# Mutating a minibinder against a Noviherbaspirillum hemerythrin domain-containing protein

An aspartate stood out in the binding site, placed on a helix between a stretch of small, nonpolar residues and a stretch rich in basic ones. It belonged to the target, a hemerythrin domain-containing protein from Noviherbaspirillum. All structures and binding outcomes here were computed from models of the complex, not measured.

Target sequence: MLTATYSLVAIAAEQDVAHRFLRKLQQHVRNIWQGIQNIDFAFLDSAFGKLVEFDEFCRKRKLTVYVIPALRNATREADALLAELDALSEAGRILLRDVREHLTEAFAAGRGTLHEICSAMESYCERLHTRLVREEEELFPMLSRLLSGEEWFGIAAQFLSDDADADGRKRYPLPQFRLPASPSMPNLTAN

Starting binder sequence: MSDDDEDFDENFDFVIRKTIKDNFKLLQEILASGNENFQKVFFKERRKKREEEDEEFERRVRR

The 63-residue binder met the target with two helices and an N-terminal loop. Each design was made by mutating the best design so far, initially the starting binder, and was compared with it. Mutations were carried forward only where stated.

## The second helix and the N-terminal loop

Phe38→Met/Glu53→Thr was predicted to be very harmful. Binder Phe38 had packed against target Leu2 and Thr5, whereas Glu53 had only grazed target Arg23. The variant could not be placed reliably on the target. Replacing a rigid ring with a flexible chain may have loosened the packing, but the mutations were not tested separately.

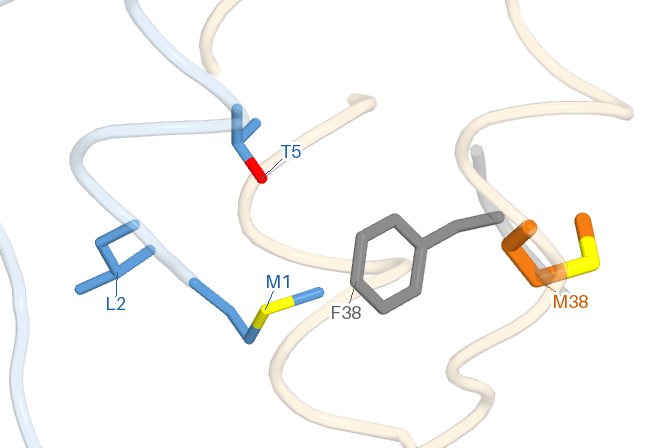
Phe38→Met near target Met1, Leu2 and Thr5, with the old side chain in gray, the new one in orange and target residues in blue. Throughout, dashed lines are the polar contacts of just the one model drawn; the description keeps to bonds found in a majority of the models.

Asp7→Glu/Arg46→Leu reduced predicted binding. Binder position 7 brushed target Lys24 with either acid. Arg46 had packed on target Ala12 and Asp16, hydrogen-bonded to the Ala12 backbone and formed salt bridges with Asp16 and Glu136, while leucine made only a glancing contact with Ala12. The binder also shifted, drawing its Asp13 and Arg17 off target Tyr172. The decline could not be assigned to either mutation alone.

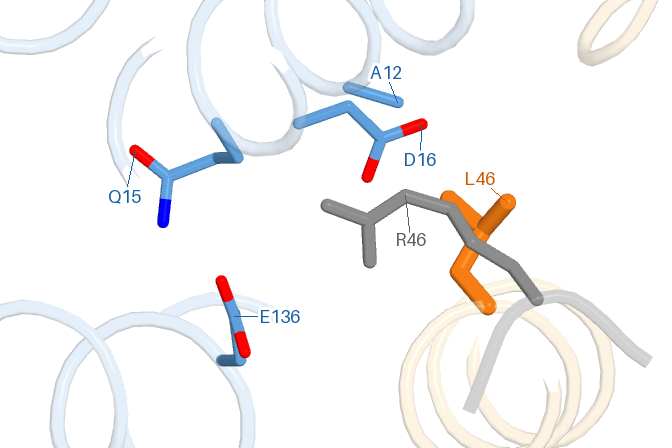
Arg46→Leu beside target Ala12, Gln15, Asp16 and Glu136.

With Phe8→Leu, predicted affinity fell. In the binder's loop, phenylalanine had lain against target Lys24, Leu25 and Lys50, but leucine reached only Lys24. Binder Phe24, Leu27 and Gln28 also lost contact with target Phe177. The broader ring probably covered this surface better.

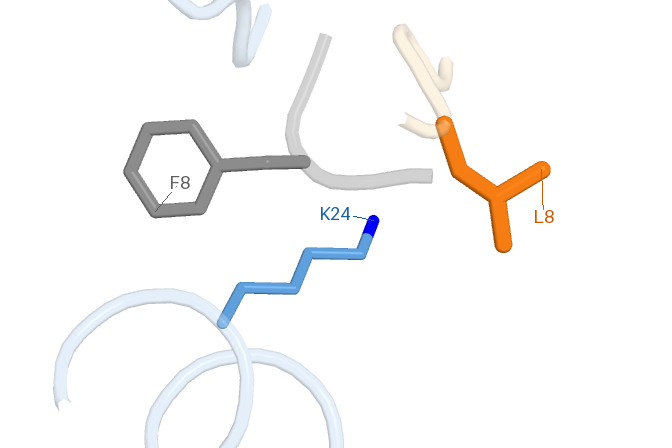
Phe8→Leu beside target Lys24, with the old binder laid onto the new pose.

Arg46→Val left predicted binding essentially unchanged. Valine kept the packing on target Ala12 but gave up the arginine's hydrogen bond and salt bridges. The binder moved, bringing its Ile20 and Asn23 against target Val9, which may have compensated. The salt bridges at position 46 therefore appeared dispensable in this background.

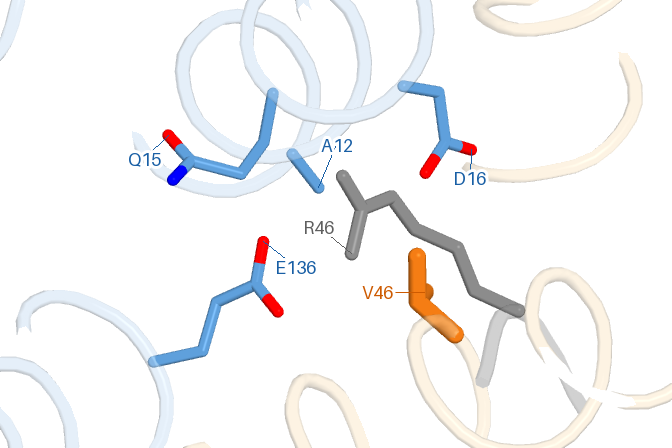
Arg46→Val beside target Ala12, Gln15, Asp16 and Glu136.

## The middle of both helices

Ile16→Leu was expected to reduce affinity. Isoleucine on the binder's first helix had packed against target Val17, Phe57 and Tyr172. In a shifted pose, leucine kept Val17 and met Glu14 but lost the aromatic partners. Since the side chains are isomers, shape was a likelier cause than size.

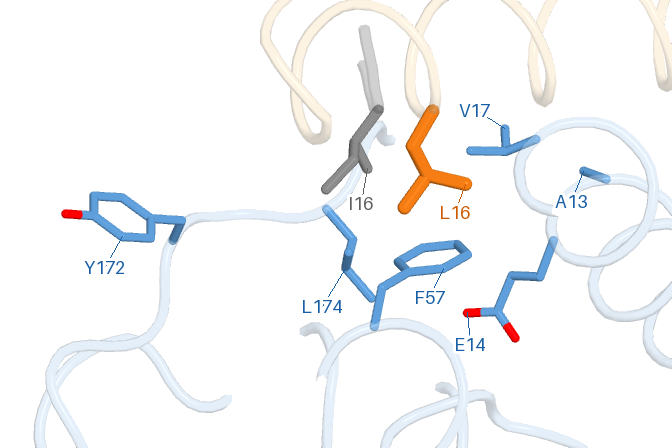
Ile16→Leu among target Ala13, Glu14, Val17, Phe57, Tyr172 and Leu174.

The modelled interface deteriorated sharply with Arg46→Gln/Arg50→Lys. Both binder arginines had paired with target Glu136, and Arg50 had also packed on target His19. No dependable pose emerged for the variant. Glutamine is neutral and lysine lacks arginine's broad hydrogen-bonding group, so together they may have weakened the hold on this acidic patch, although their separate effects were unknown.

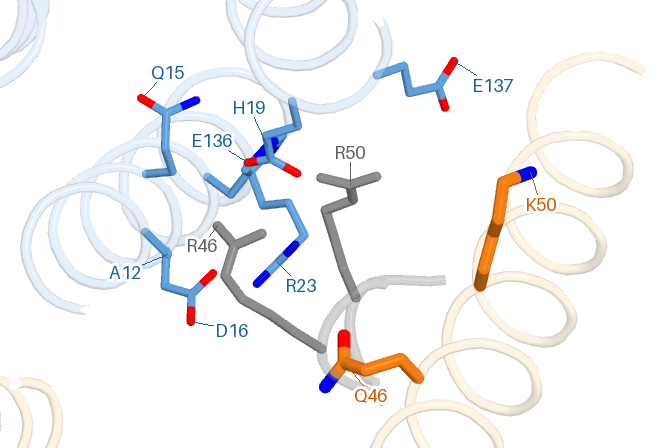
Arg46→Gln/Arg50→Lys near target Asp16, His19, Glu136 and Glu137, with the variant laid onto the earlier design's pose.

Thr19→Ser improved predicted binding and was carried forward. Threonine had packed on target Ala13, Asp16 and Val17. Serine let go of Val17, kept the other contacts and gained a hydrogen bond to Asp16. Both residues carry a hydroxyl, so removing the methyl group may have let the helix settle where that hydroxyl could reach the carboxylate. In the new pose, binder Phe12, Ile16 and Ile20 gained packing on target Val17, Ala13 and Val9, respectively, while binder Asp13 and Arg17 left target Tyr172.

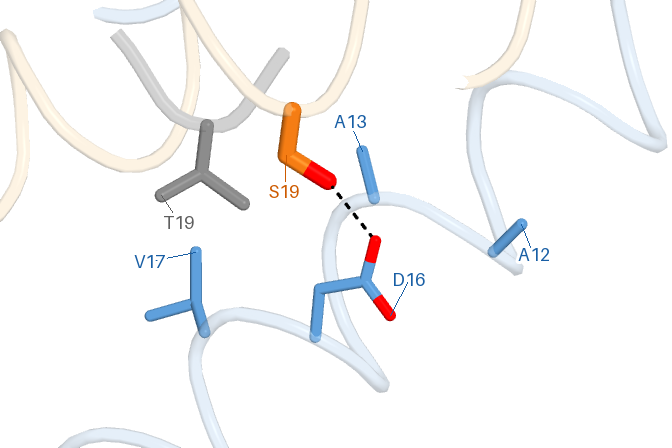
Thr19→Ser beside target Ala12, Ala13, Asp16 and Val17.

Phe43→Leu, made on the Ser19 design, was predicted to be harmful. The ring on the binder's second helix had contacted target Leu8, Phe140 and Ser144. Leucine retained Phe140 and picked up Pro141, but lost Leu8 and Ser144 as the pose shifted. It was probably too small to bridge these target helices.

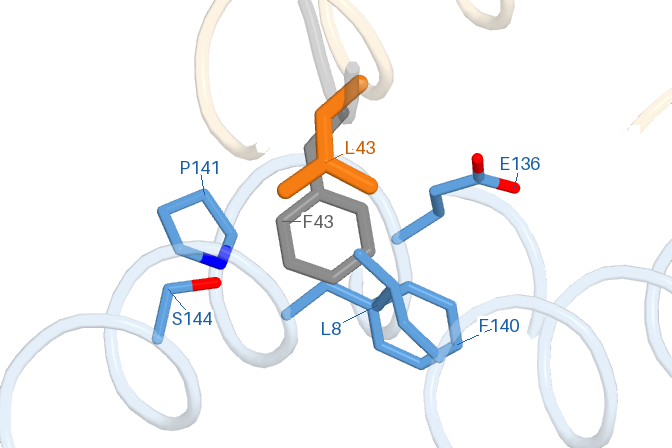
Phe43→Leu among target Leu8, Glu136, Phe140, Pro141 and Ser144.

Predicted affinity fell steeply with Arg17→His/Arg46→Gln. Neither residue at binder position 17 touched the target consistently. Gln46 preserved the arginine's contacts with target Ala12 and replaced the salt bridge to Asp16 with a hydrogen bond and packing. The binder moved, and its Phe8, Val15 and Ile16 lost packing on target Phe21, Arg20 and Ala13, respectively. Because valine had been tolerated at position 46, albeit before Ser19 was introduced, the lost charge was not a sufficient explanation.

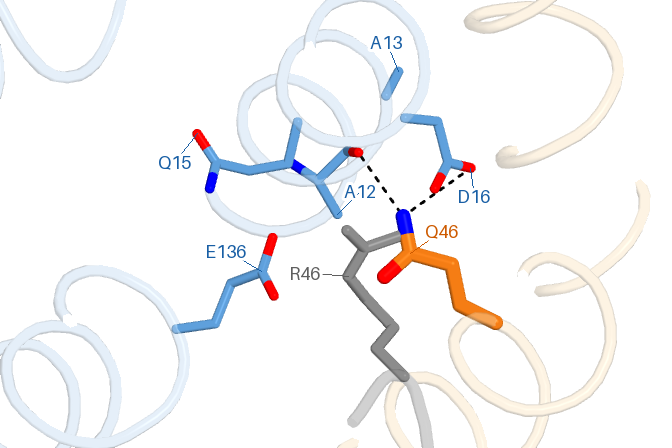
Arg46→Gln beside target Ala12, Ala13, Gln15, Asp16 and Glu136.

## The far end of the first helix

Phe24→Asp was predicted to be harmless, though it brought no gain. Binder Phe24 had been extensively packed in the starting complex, but in the Ser19 pose it touched only target Val9. Aspartate kept that contact despite a shift in pose, suggesting that the ring had come to contribute little.

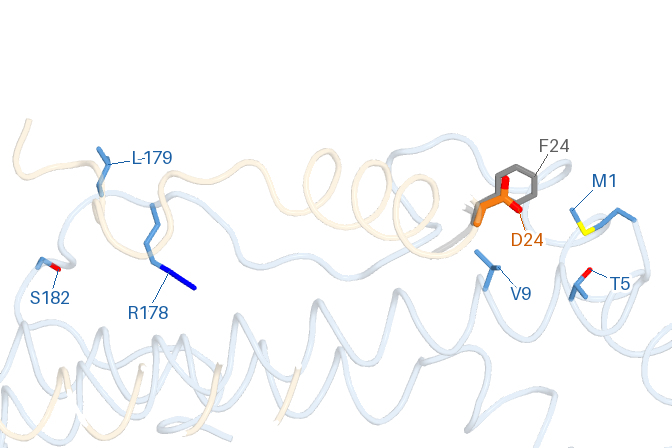
Phe24→Asp near target Thr5, Val9, Arg178 and Leu179.

Gln28→Trp reduced predicted binding. Binder Gln28 had no persistent partner in the best design so far, and tryptophan merely skimmed target Leu2. The large ring thus found little surface to cover, but the contacts did not explain the decline.

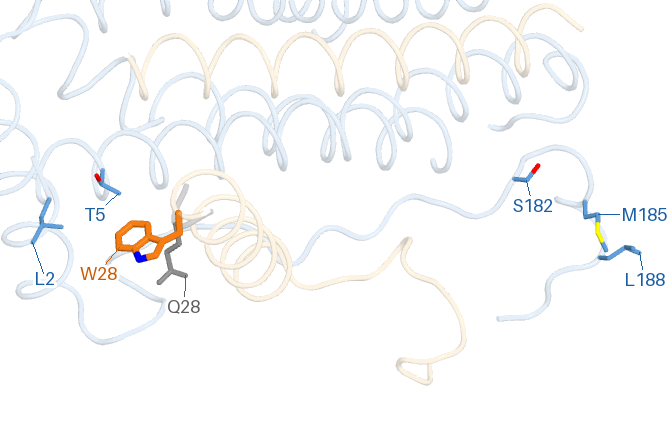
Gln28→Trp near target Leu2, Thr5, Ser182, Met185 and Leu188.

## Along the second helix

Arg47→Glu was expected to reduce affinity greatly. Binder Arg47 had rested against target Glu137. Glutamate still packed there, in a shifted pose, but now placed one negative charge beside another. Repulsion was the likely cause, particularly with target Glu136 adjacent.

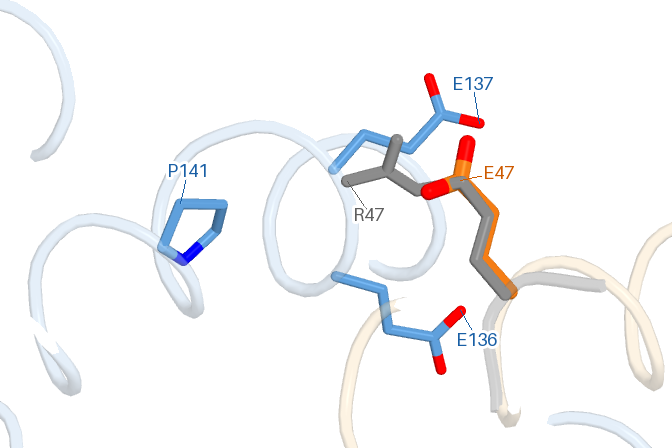
Arg47→Glu beside target Glu136, Glu137 and Pro141.

With Asp3→Tyr/Gln39→Asn, the modelled interface deteriorated. Binder position 3 made no lasting contact before or after. Gln39 had packed on target Leu8 and Ser144, whereas the shorter asparagine only hydrogen-bonded to Ser144. Binder Phe42 also came away from target Leu8 and Ala12, and binder Asn23 lost its hydrogen bond to target Asp16. Shorter reach at position 39 was a plausible cause, although that mutation was not isolated.

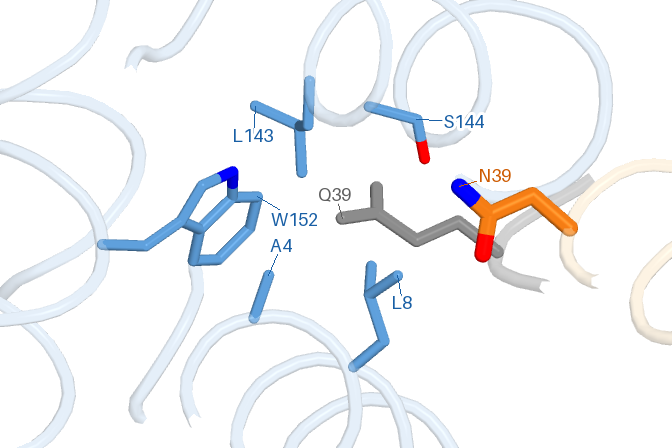
Gln39→Asn among target Ala4, Leu8, Leu143, Ser144 and Trp152.

Asp54→Asn caused a large fall in predicted affinity. Binder Asp54 had formed a salt bridge with target Arg23 and a hydrogen bond with target His129. Asparagine kept the hydrogen bond but lost the salt bridge, and the pose changed. As the side chains have nearly the same shape, the result pointed to the negative charge.

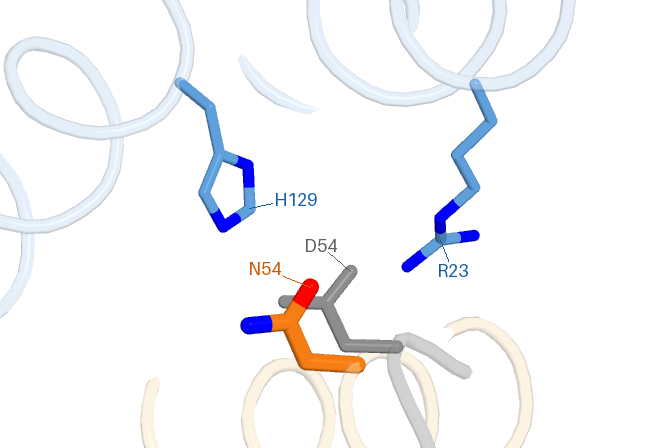
Asp54→Asn beside target Arg23 and His129.

Phe42→Ala was predicted to be severely harmful. The binder's ring had covered target Leu8 and Ala12, and without it the model found no convincing bound arrangement. Alanine's methyl group presumably left this nonpolar patch uncovered.

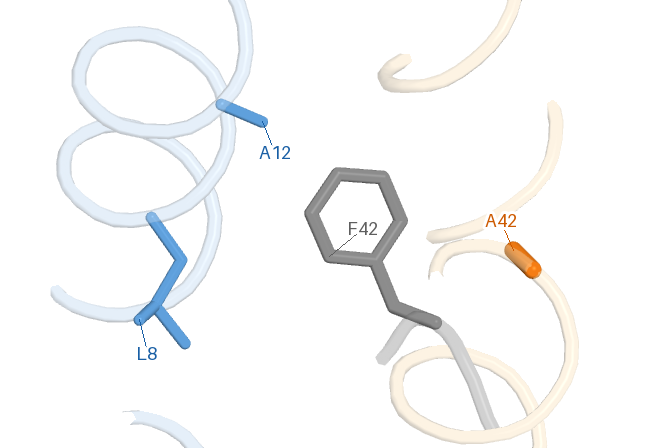
Phe42→Ala beside target Leu8 and Ala12.

## The edges of the nonpolar face

Ile16→Tyr/Gln39→Arg raised predicted affinity, and both mutations were carried forward. Binder Tyr16 kept the isoleucine's contacts with target Ala13 and Val17 and exchanged Tyr172 for Leu174. Binder Arg39 stayed on target Leu8 and exchanged Ser144 for Trp152, whose aromatic ring can pair favorably with a positive charge. As the pose adjusted, binder Phe12, Asp13 and Ile20 gained packing on target Phe177, Leu174 and Ala13, respectively. Either mutation, or both, could have produced the gain.

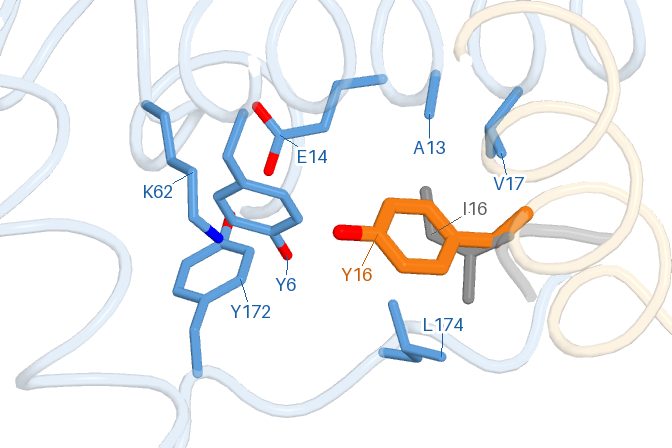
Ile16→Tyr among target Ala13, Glu14, Val17, Tyr172 and Leu174.

Tyr16→Leu, with Arg39 retained, reduced predicted binding. Leucine still packed on target Ala13 and Val17, but touched Tyr172 in place of Leu174. The binder shifted, and its Phe12 lost target Arg20 and Phe177. Tyrosine probably fitted better between the target's helix and loop. Leucine had now fared worse than both isoleucine and tyrosine, although this did not show how much tyrosine itself added over isoleucine.

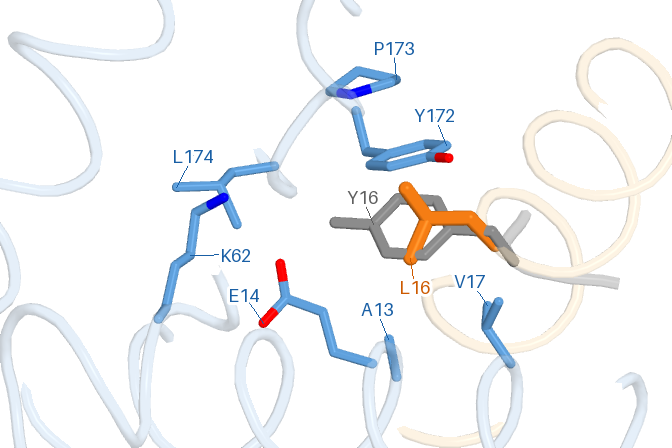
Tyr16→Leu among target Ala13, Val17, Tyr172, Pro173 and Leu174.

## The resulting interface

The best design overall carried Ile16→Tyr/Thr19→Ser/Gln39→Arg. Its predicted binding was greatly improved over the start, and its interface was modelled with confidence.

Final binder sequence: MSDDDEDFDENFDFVYRKSIKDNFKLLQEILASGNENFRKVFFKERRKKREEEDEEFERRVRR

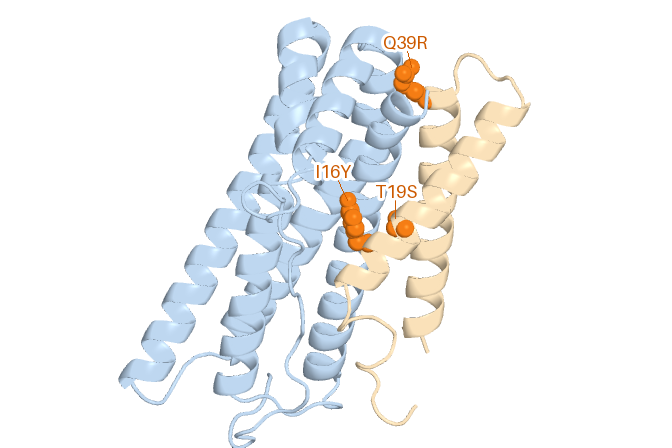
The whole final complex, with the target in pale blue, the binder in pale orange and the side chains that differ from the start as orange spheres.

The predictions favored large side chains over the target's nonpolar face, which ran from Leu8 to Val17 and extended to Phe140. Phenylalanine suited binder positions 42 and 43, and tyrosine suited position 16. Arginine at position 39, against target Trp152, was favored in combination with that tyrosine. Close to target Asp16, the small, hydrogen-bonding serine was preferred to threonine at binder position 19.

Along the charged part of the site, the models favored an acid at binder position 54, facing target Arg23, and arginine at position 47, beside target Glu137. Binder Arg50 paired with target Glu136 and Glu137, but was never tested alone. Binder position 46 accepted valine in the starting background and position 24 accepted aspartate in the Ser19 background, neither with any gain.

The predictions argued against shrinking the binder's rings at positions 42 and 43, or at position 8 in the starting pose, and against leucine at 16 or tryptophan at 28. They also strongly disfavored neutralizing binder Asp54 or placing an acid at position 47.